Designing a minibinder against a host attachment protein

An arginine set on a strand, directly beside a glutamate, marks this site on the host attachment protein from Phyllobacteriaceae. A 93-residue minibinder meets the site with its second and third helices. All structures and binding effects described here are predictions from computation, not measurements.

Target sequence: MVNVMLNRHTWVLVADGEKALFLRNKHDMNNVQLGIIHQMHHSNPATREQGSDRPGRSSSGPGLGRSAVDDTDWHEISKKRFAKEIADELYCHAHKGEFERLIIVAPPLMLGEMRQEFHKEVSDRIVSEIPKTLTNHSTNDIQAIVEES

Starting binder: QLALFGGPPASPAEAKMARRRYSEAWDRLDEILEASSGELRERVSRNIQLLNEYVRAFLRTGRTEGGMDALEEAIRELERELARSRARSSSSQ

This is the structural model for those sequences.
């Protein structure tokens, strides 16, 4: 059975705290095949790419431990930032009219974080939320799970 | 469960039919939206939002909304209005 809900104006977001995949049907409605059209990756600040561990960085500091956001607090701040980045990206595309319906697949905590950041234009387009972590699954597996919901 | 389950959820066959109806309605509304502006576009947008609400309710409860006949009639009227708008624009050139 062709999944008739995955038309050309329906996007599927598959996200977790590390990355977000934006998918849509790349074929006609008689042969639904989800494909990735965009993706985002969130650098965990623990990777320290802009960190104070490089000599010569002026802002890294005084050695007094003043840069110390607790590792736990830093991870929570980082997740909230990525959720906001995803929400803003969705708003940009919704405002351009690039999708009219959205299915979101993400772990429950990430769904909760993103929900707090959605602009009304995005939230009005959400038709389903699937509380699963599928960011490392194939597009075929993602499609099967979405079609079963 | 009283208010939530005033009758049974849609059967698998009814669910397939409902999904097809929703998708077809979305396709028609999306096409009008792409081609419309002003007041017509606002009316199309409101019908898309209503359809999205029907789909959310169906996915949450398994029950279909009773308003799809009226929504499909509204779509037909919007299609007629788009056609009239295009005819006026062509004549104005």
């Amino acid at each position: 059975m062709v999944n008739v809900m995955l038309n050309r104006h329906t996007w599927v977001l598959v996200a977790d705290g590390e990355k977000a995949l934006f998918l849509r049907n790349k074929h006609d409605m008689n042969n639904v095949q989800l494909g990735i059209i965009h993706q985002m990756h969130h650098s965990n600040p623990a990777t320290r790419e802009q960190g104070s561990d490089r000599p010569g960085r002026s802002s890294s500091g005084p050695g007094l431990g003043r840069s110390a956001v607790d590792d736990t607090d830093w991870h929570e701040i980082s997740k909230k930032r990525f959720a906001k980045e995803i929400a803003d990206e969705l708003y940009c595309h919704a405002h351009k009219g690039e999708f009219e319906r959205l299915i979101i697949v993400a772990p429950p905590l990430m769904l909760g974080e993103m929900r707090q950041e959605f602009h009304k234009e995005v939230s009005d387009r959400i038709v389903s939320e699937i509380p699963k972590t599928l960011t490392n699954h194939s597009t075929n597996d993602i499609q099967a799970i979405v079609e079963e919901s | 469960q009283l208010a939530l389950f005033g009758g049974p959820p849609a059967s698998p066959a009814e669910a397939k039919m409902a999904r097809r109806r929703y998708s077809e309605a979305w396709d028609r509304l999306d096409e009008i939206l792409e081609a419309s502006s002003g007041e017509l576009r606002e009316r199309v947008s409101r019908n898309i939002q209503l359809l999205n609400e029907y789909v959310r309710a169906f996915l949450r409860t398994g029950r279909t909304e009773g308003g799809m006949d009226a929504l499909e009639e509204a779509i037909r009227e919007l299609e007629r209005e788009l056609a009239r708008s295009r005819a006026r624009s062509s004549s104005s050139q």

Each mutant is compared with the baseline, the best design up to that point. Mutations are always in the binder.

Mutant 1. What does aspartate in place of Glu34, on helix 2, do? Result: the mutant ranks higher and becomes the baseline. Glu34 forms a salt bridge with target Arg8 and both packs against and hydrogen-bonds to target His9. The shorter aspartate keeps only the hydrogen bond. Elsewhere, binder Arg19 reaches target Met1, while binder Asp27 loses its bond to target Asn7. These contacts do not readily explain the gain.

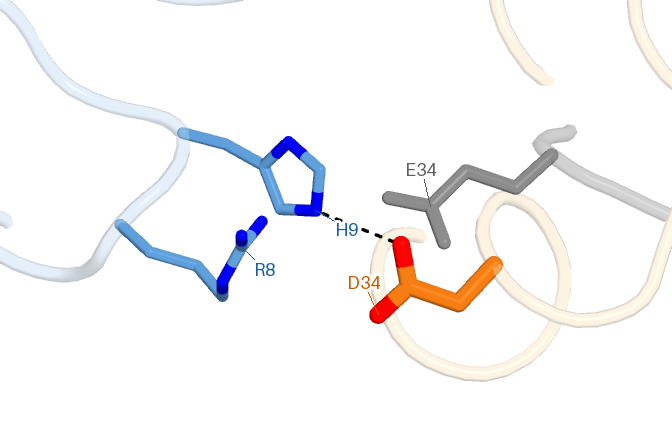
Aspartate in place of Glu34 near target Arg8 and His9, with the old side chain gray, the new one orange and target residues blue. Dashes in these pictures mark polar contacts in a single prediction; a bond that most other predictions lack is treated as absent in the text.

Mutant 2. How do lysine in place of Arg19 and tyrosine in place of Asn52 fare together? Result: they rank far lower, with no reliable binding arrangement predicted. In the baseline, Arg19 rests on target Met1, and Asn52, on helix 3, hydrogen-bonds to the backbone of target Glu100 and Asp124. A bulky ring may not fit where that small amide does, but either mutation could be responsible.

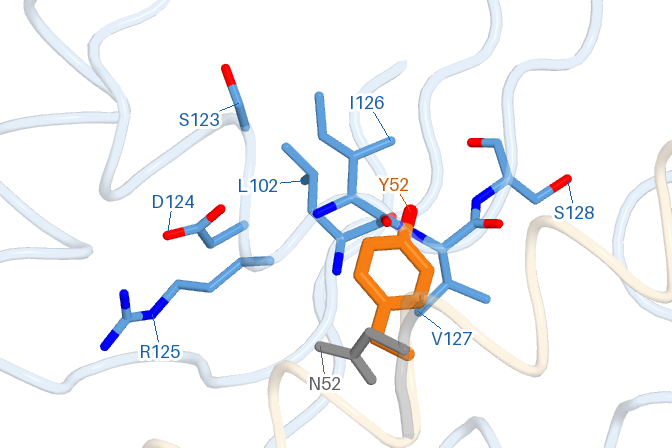
Tyrosine in place of Asn52, overlaid on the earlier pose, near target residues Ser123 to Ser128.

Mutant 3. What follows from leucine in place of Phe58, on helix 3? Result: the design ranks far lower. Neither side chain touches the target consistently, yet binder Arg19 leaves target Met1 and binder Asn52 loses its bond to the backbone of target Asp124. The phenyl ring may support the binder's own fold, holding other residues in position.

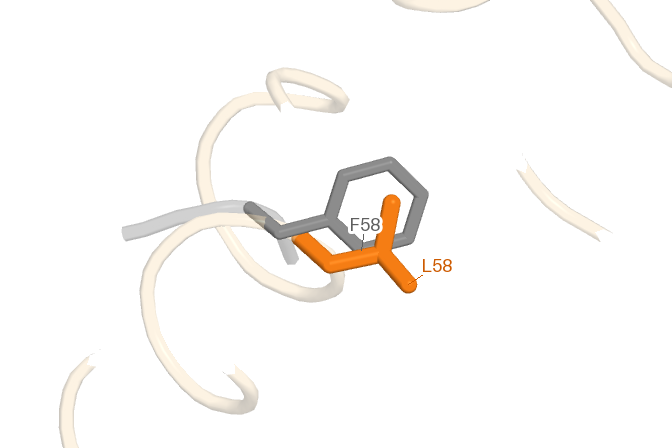
Leucine in place of Phe58, with no target residue close enough to be drawn.

Mutant 4. How does lysine in place of Arg56, on helix 3, compare? Result: it ranks lower. Arginine hydrogen-bonds to the backbone of target Ile126 and packs against Ile126 and Val127. Lysine keeps only the Val127 contact, and binder Asn52 again loses its bond to Asp124. Since the charge is unchanged, the reach and hydrogen bonding of the guanidinium group probably matter.

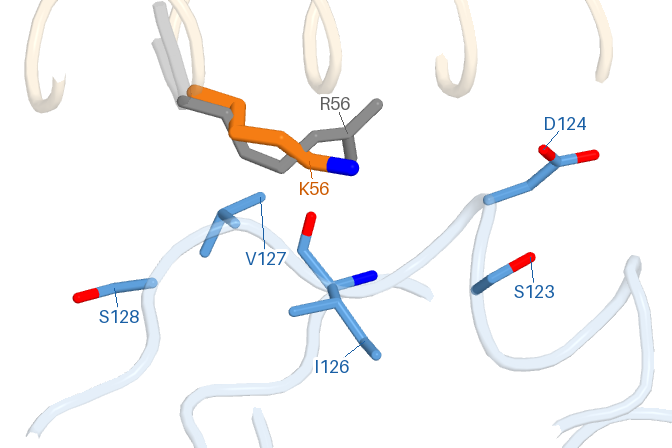
Lysine in place of Arg56 near target Asp124, Ile126 and Val127.

Mutant 5. What happens with tyrosine in place of Asp30 and tyrosine in place of Ile48? Result: the pair ranks far lower, and its placement on the target is uncertain. Asp30, on helix 2, forms a salt bridge with target Arg101, hydrogen-bonds to Asn7 and packs against His9. Ile48, on helix 3, lies against target Glu100. Both positions become bulkier and one loses its charge, so the cause is ambiguous.

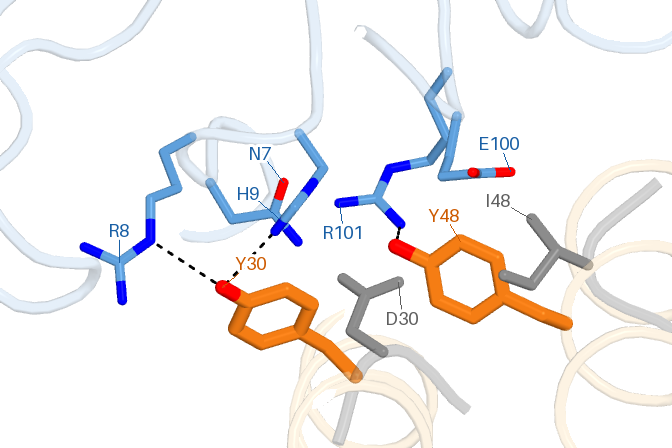
Tyrosines in place of Asp30 and Ile48 near target Asn7, His9, Glu100 and Arg101.

Mutant 6. What about tyrosine in place of Asp30 alone? Result: this too ranks far lower, again without a dependable pose. The single mutation is enough to upset the predicted complex. A large neutral ring cannot pair with target Arg101 as a carboxylate does, and it may also crowd Asn7 and His9.

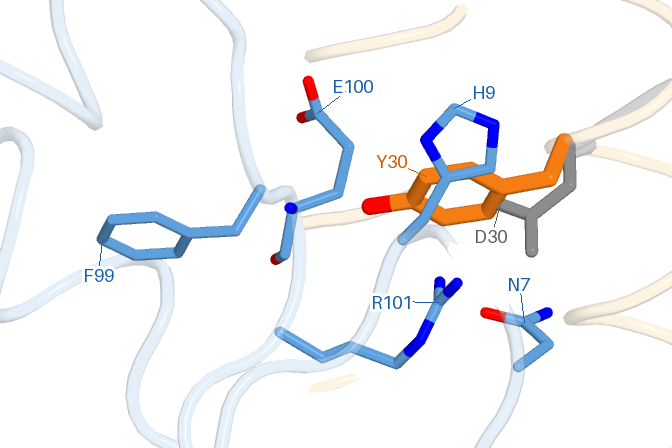
Tyrosine in place of Asp30, overlaid on the earlier pose, near target Asn7, His9 and Arg101.

Mutant 7. Where do serine in place of Arg19 and phenylalanine in place of Leu33, both on helix 2, leave the design? Result: it ranks lower. Serine still touches target Met1, and phenylalanine adds target His9 to leucine's contact with Glu100. The contacts offer no clear reason for the drop, and neither mutation is isolated.

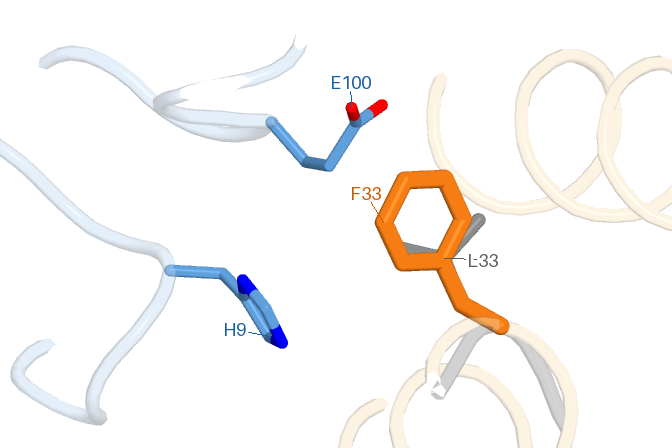
Phenylalanine in place of Leu33 near target His9 and Glu100.

Mutant 8. What is the effect of phenylalanine in place of Ile48? Result: the ranking is far lower. Both residues pack against target Glu100, so no lost contact accounts for this. A rigid aromatic ring may simply fit this space less well than a compact, branched side chain.

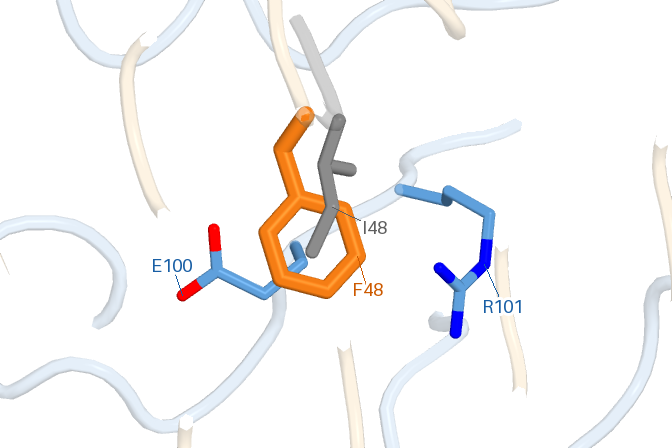
Phenylalanine in place of Ile48 near target Glu100 and Arg101.

Mutant 9. How does the binder do with tyrosine in place of Leu33 and tryptophan in place of Gln49? Result: it ranks far lower. Tyr33 adds packing against target His9 and hydrogen bonds to Glu100 and the Gly97 backbone. Trp49, on helix 3, keeps glutamine's contact with target Asp124, touches Arg125 and also bonds to Glu100. However, binder Asn52 loses its bond to the Asp124 backbone. One or both rings may shift the helices, at a cost the added contacts do not repay.

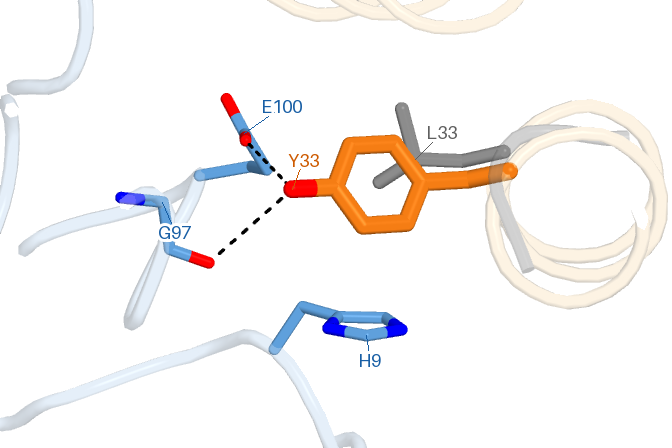
Tyrosine in place of Leu33 near target His9, Gly97 and Glu100.

Mutant 10. What comes of aspartate in place of Glu31, on helix 2? Result: it ranks higher and is carried forward. Glu31 has no lasting target contact, whereas Asp31 forms a salt bridge with target Arg8. The shorter side chain plausibly holds its charge in a better position. Binder Arg19 trades target Met1 for the Ser149 backbone, and hydrogen bonds return from binder Ser23 to the target's Val4 backbone and from binder Asp27 to target Asn7.

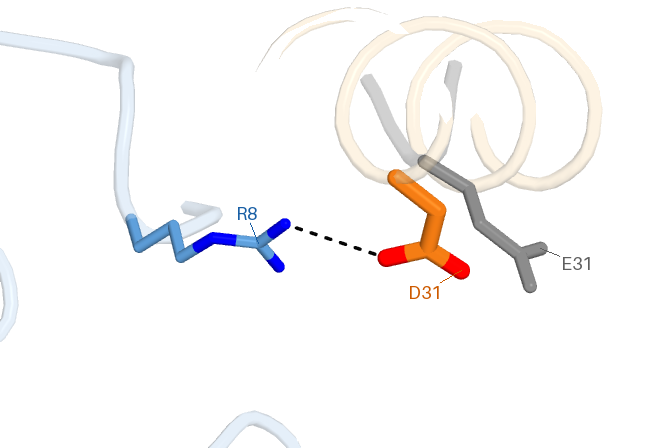
Aspartate in place of Glu31 near target Arg8.

Mutant 11. How do valine in place of Ser23 and tyrosine in place of Trp26, both on helix 2, compare? Result: the mutant ranks higher, and both mutations join the baseline. Valine packs against target Val4 without serine's backbone hydrogen bond. Tyrosine stays on target Arg101 but gives up tryptophan's contacts with Met5 and Val127. Binder Tyr22 now meets target Met1, Leu33 meets target His9, and Ser45 bonds to target Glu100, while Arg19 and Asp27 lose their bonds. A greasier partner for Val4 or a smaller ring may seat the binder better, but the credit cannot be divided.

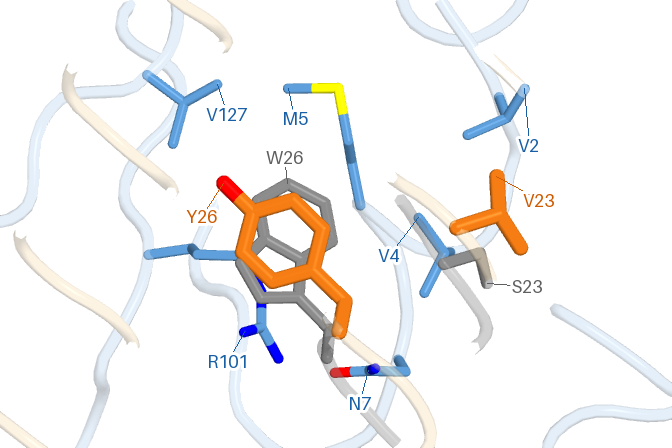
Valine in place of Ser23 and tyrosine in place of Trp26 near target Val4, Met5, Arg101 and Val127.

Mutant 12. What does tryptophan in place of Asn52 do? Result: it ranks far lower, and no convincing docked structure emerges. Asparagine fits against target Val127 while bonding to the backbone of Glu100 and Asp124. Tryptophan is probably too large and cannot reproduce that pattern, a reading that also fits the tyrosine in mutant 2.

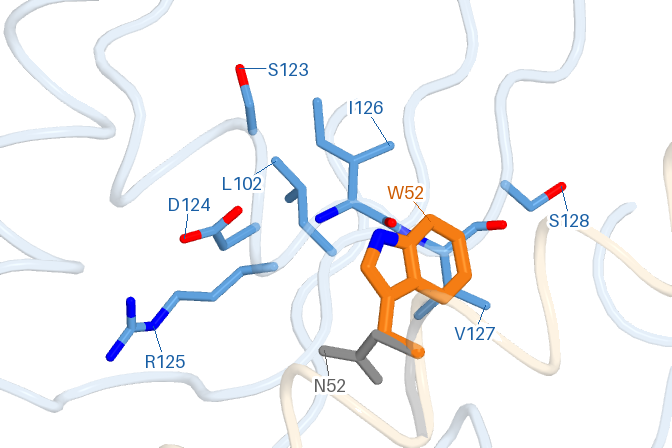
Tryptophan in place of Asn52, overlaid on the earlier pose, near target residues Ser123 to Ser128.

Mutant 13. How does serine in place of Asp34 fare? Result: the design ranks far lower. In the current baseline, Asp34 packs against and forms a salt bridge with target Arg8, besides hydrogen-bonding to His9. Serine only grazes His9. Binder Leu33, Ser45 and Val55 also lose contacts, with target His9, Glu100 and Val127 respectively. Position 34 appears to need a carboxylate to anchor this end of the helix.

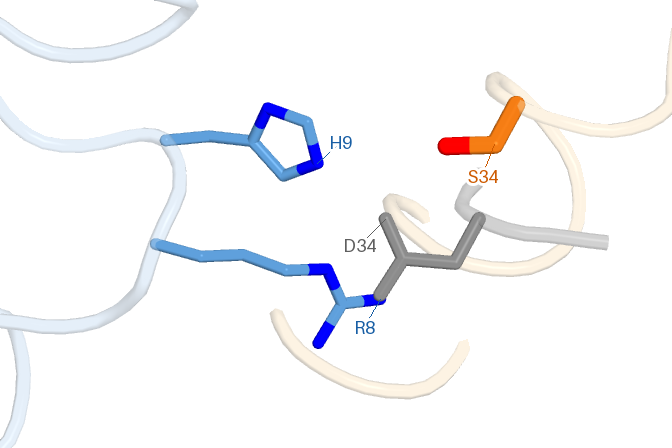
Serine in place of Asp34 near target Arg8 and His9.

Mutant 14. What changes with histidine in place of Leu59, on helix 3? Result: the mutant ranks lower. Leucine packs against target Met1, whereas histidine bonds to the backbone of target Val127. Binder Val23 slips from target Val4 to Met5, Tyr22 leaves target Met1, and Leu33 leaves target His9. The new polar bond seems a poor exchange for hydrophobic packing at the target's N-terminus.

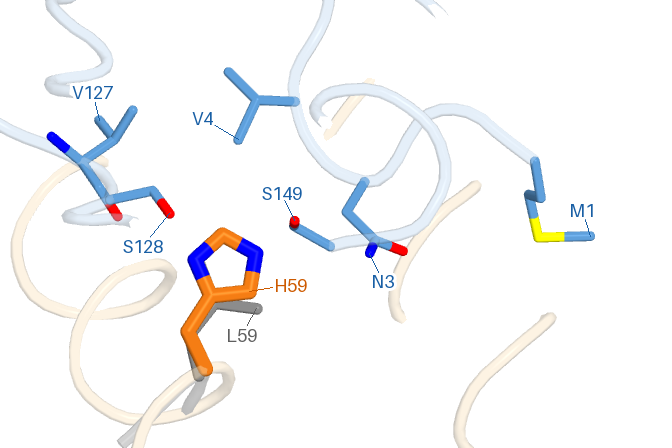
Histidine in place of Leu59 near target Met1, Val4 and Val127.

Mutant 15. What is the outcome of aspartate in place of Leu33? Result: it ranks far lower. Leucine's packing against target His9 and Glu100 gives way to a negative charge beside Glu100, which probably repels it. Binder Ser45 loses its bond to that glutamate and Gln49 leaves target Asp124. Binder Val55 moves from target Met1 to Met5, and Arg56 gains a bond to the Asp124 backbone, suggesting that helix 3 shifts.

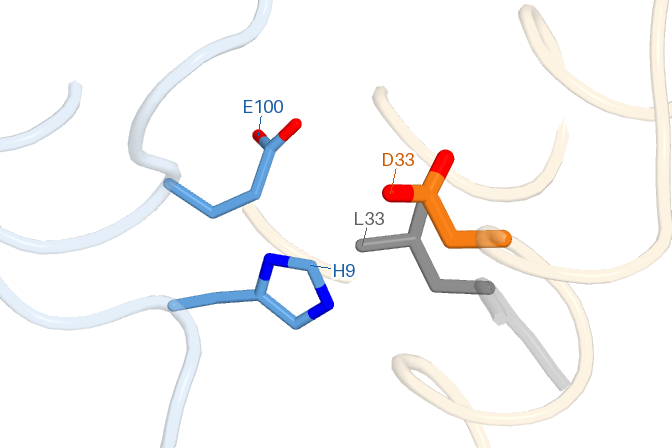
Aspartate in place of Leu33 near target His9 and Glu100.

Mutant 16. What does asparagine in place of Gln49 bring? Result: the ranking is about level, and the baseline stays. Both amides pack against target Asp124, so glutamine's extra length appears unnecessary.

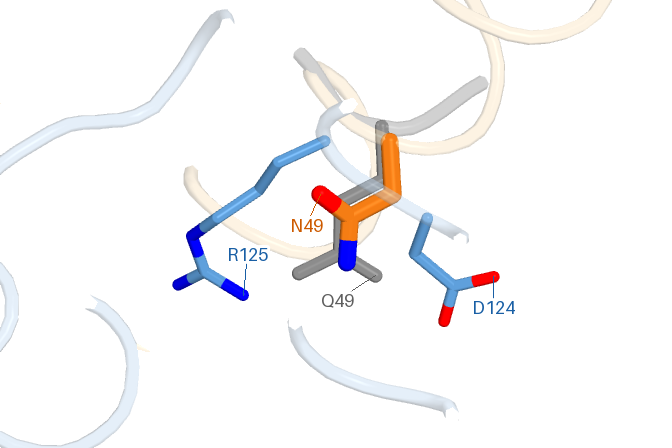
Asparagine in place of Gln49 near target Asp124 and Arg125.

Mutant 17. How do tryptophan in place of Tyr22 and tyrosine in place of Gln49 perform? Result: they rank about the same as the baseline, which is retained. Tyr49 keeps the contact with target Asp124, packs against Arg125 and hydrogen-bonds to Glu100 and Arg125. Trp22 gives up tyrosine's contact with target Met1 and just brushes Val2. Binder Val55 and Leu59 also leave Met1, and Ser45 loses its bond to Glu100. Gains and losses may cancel, though the mutations are not tested separately.

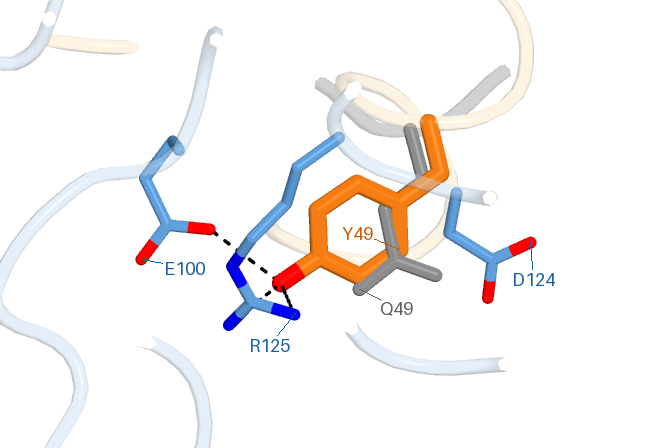
Tyrosine in place of Gln49 near target Glu100, Asp124 and Arg125.

The best design overall is mutant 11, which carries valine in place of Ser23, tyrosine in place of Trp26, aspartate in place of Glu31 and aspartate in place of Glu34. It ranks far higher than the starting binder, and its interface is predicted with confidence.

Final binder: QLALFGGPPASPAEAKMARRRYVEAYDRLDDILDASSGELRERVSRNIQLLNEYVRAFLRTGRTEGGMDALEEAIRELERELARSRARSSSSQ

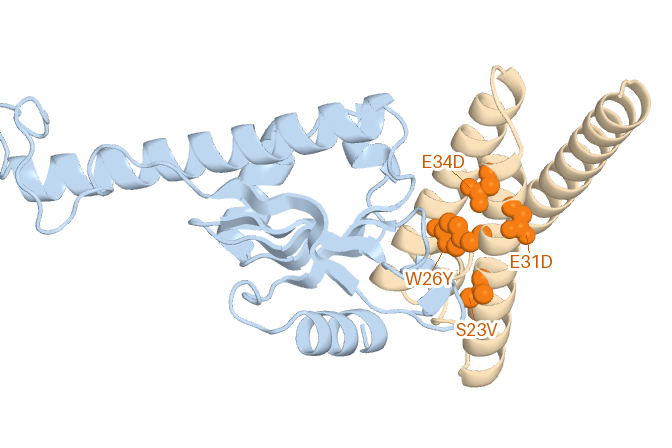
The final complex, with the target pale blue, the binder pale orange and the side chains that differ from the start as orange spheres.

The predictions favor short acidic side chains on helix 2: Asp30 facing target Arg101, Asn7 and His9, and Asp31 and Asp34 facing target Arg8. Target Glu100 prefers different company, with aliphatic Leu33 and Ile48 against it and Ser45 supplying a hydrogen bond. On helix 3, the small amide of Asn52 and the guanidinium of Arg56 reach exposed target backbone, around Asp124 and Ile126. Binder Tyr22, Val23, Val55 and Leu59 cover the target's hydrophobic Met1 and Val4, while Tyr26 lies against Arg101. Phe58 is best kept despite having no steady target contact, and position 49 appears more forgiving.

The predictions disfavor aromatic rings at binder positions 30, 48 and 52, a negative charge at 33, loss of the acid at 34, lysine at 56 and histidine at 59. Rings at 33 are also suspect, although they appear only alongside other mutations.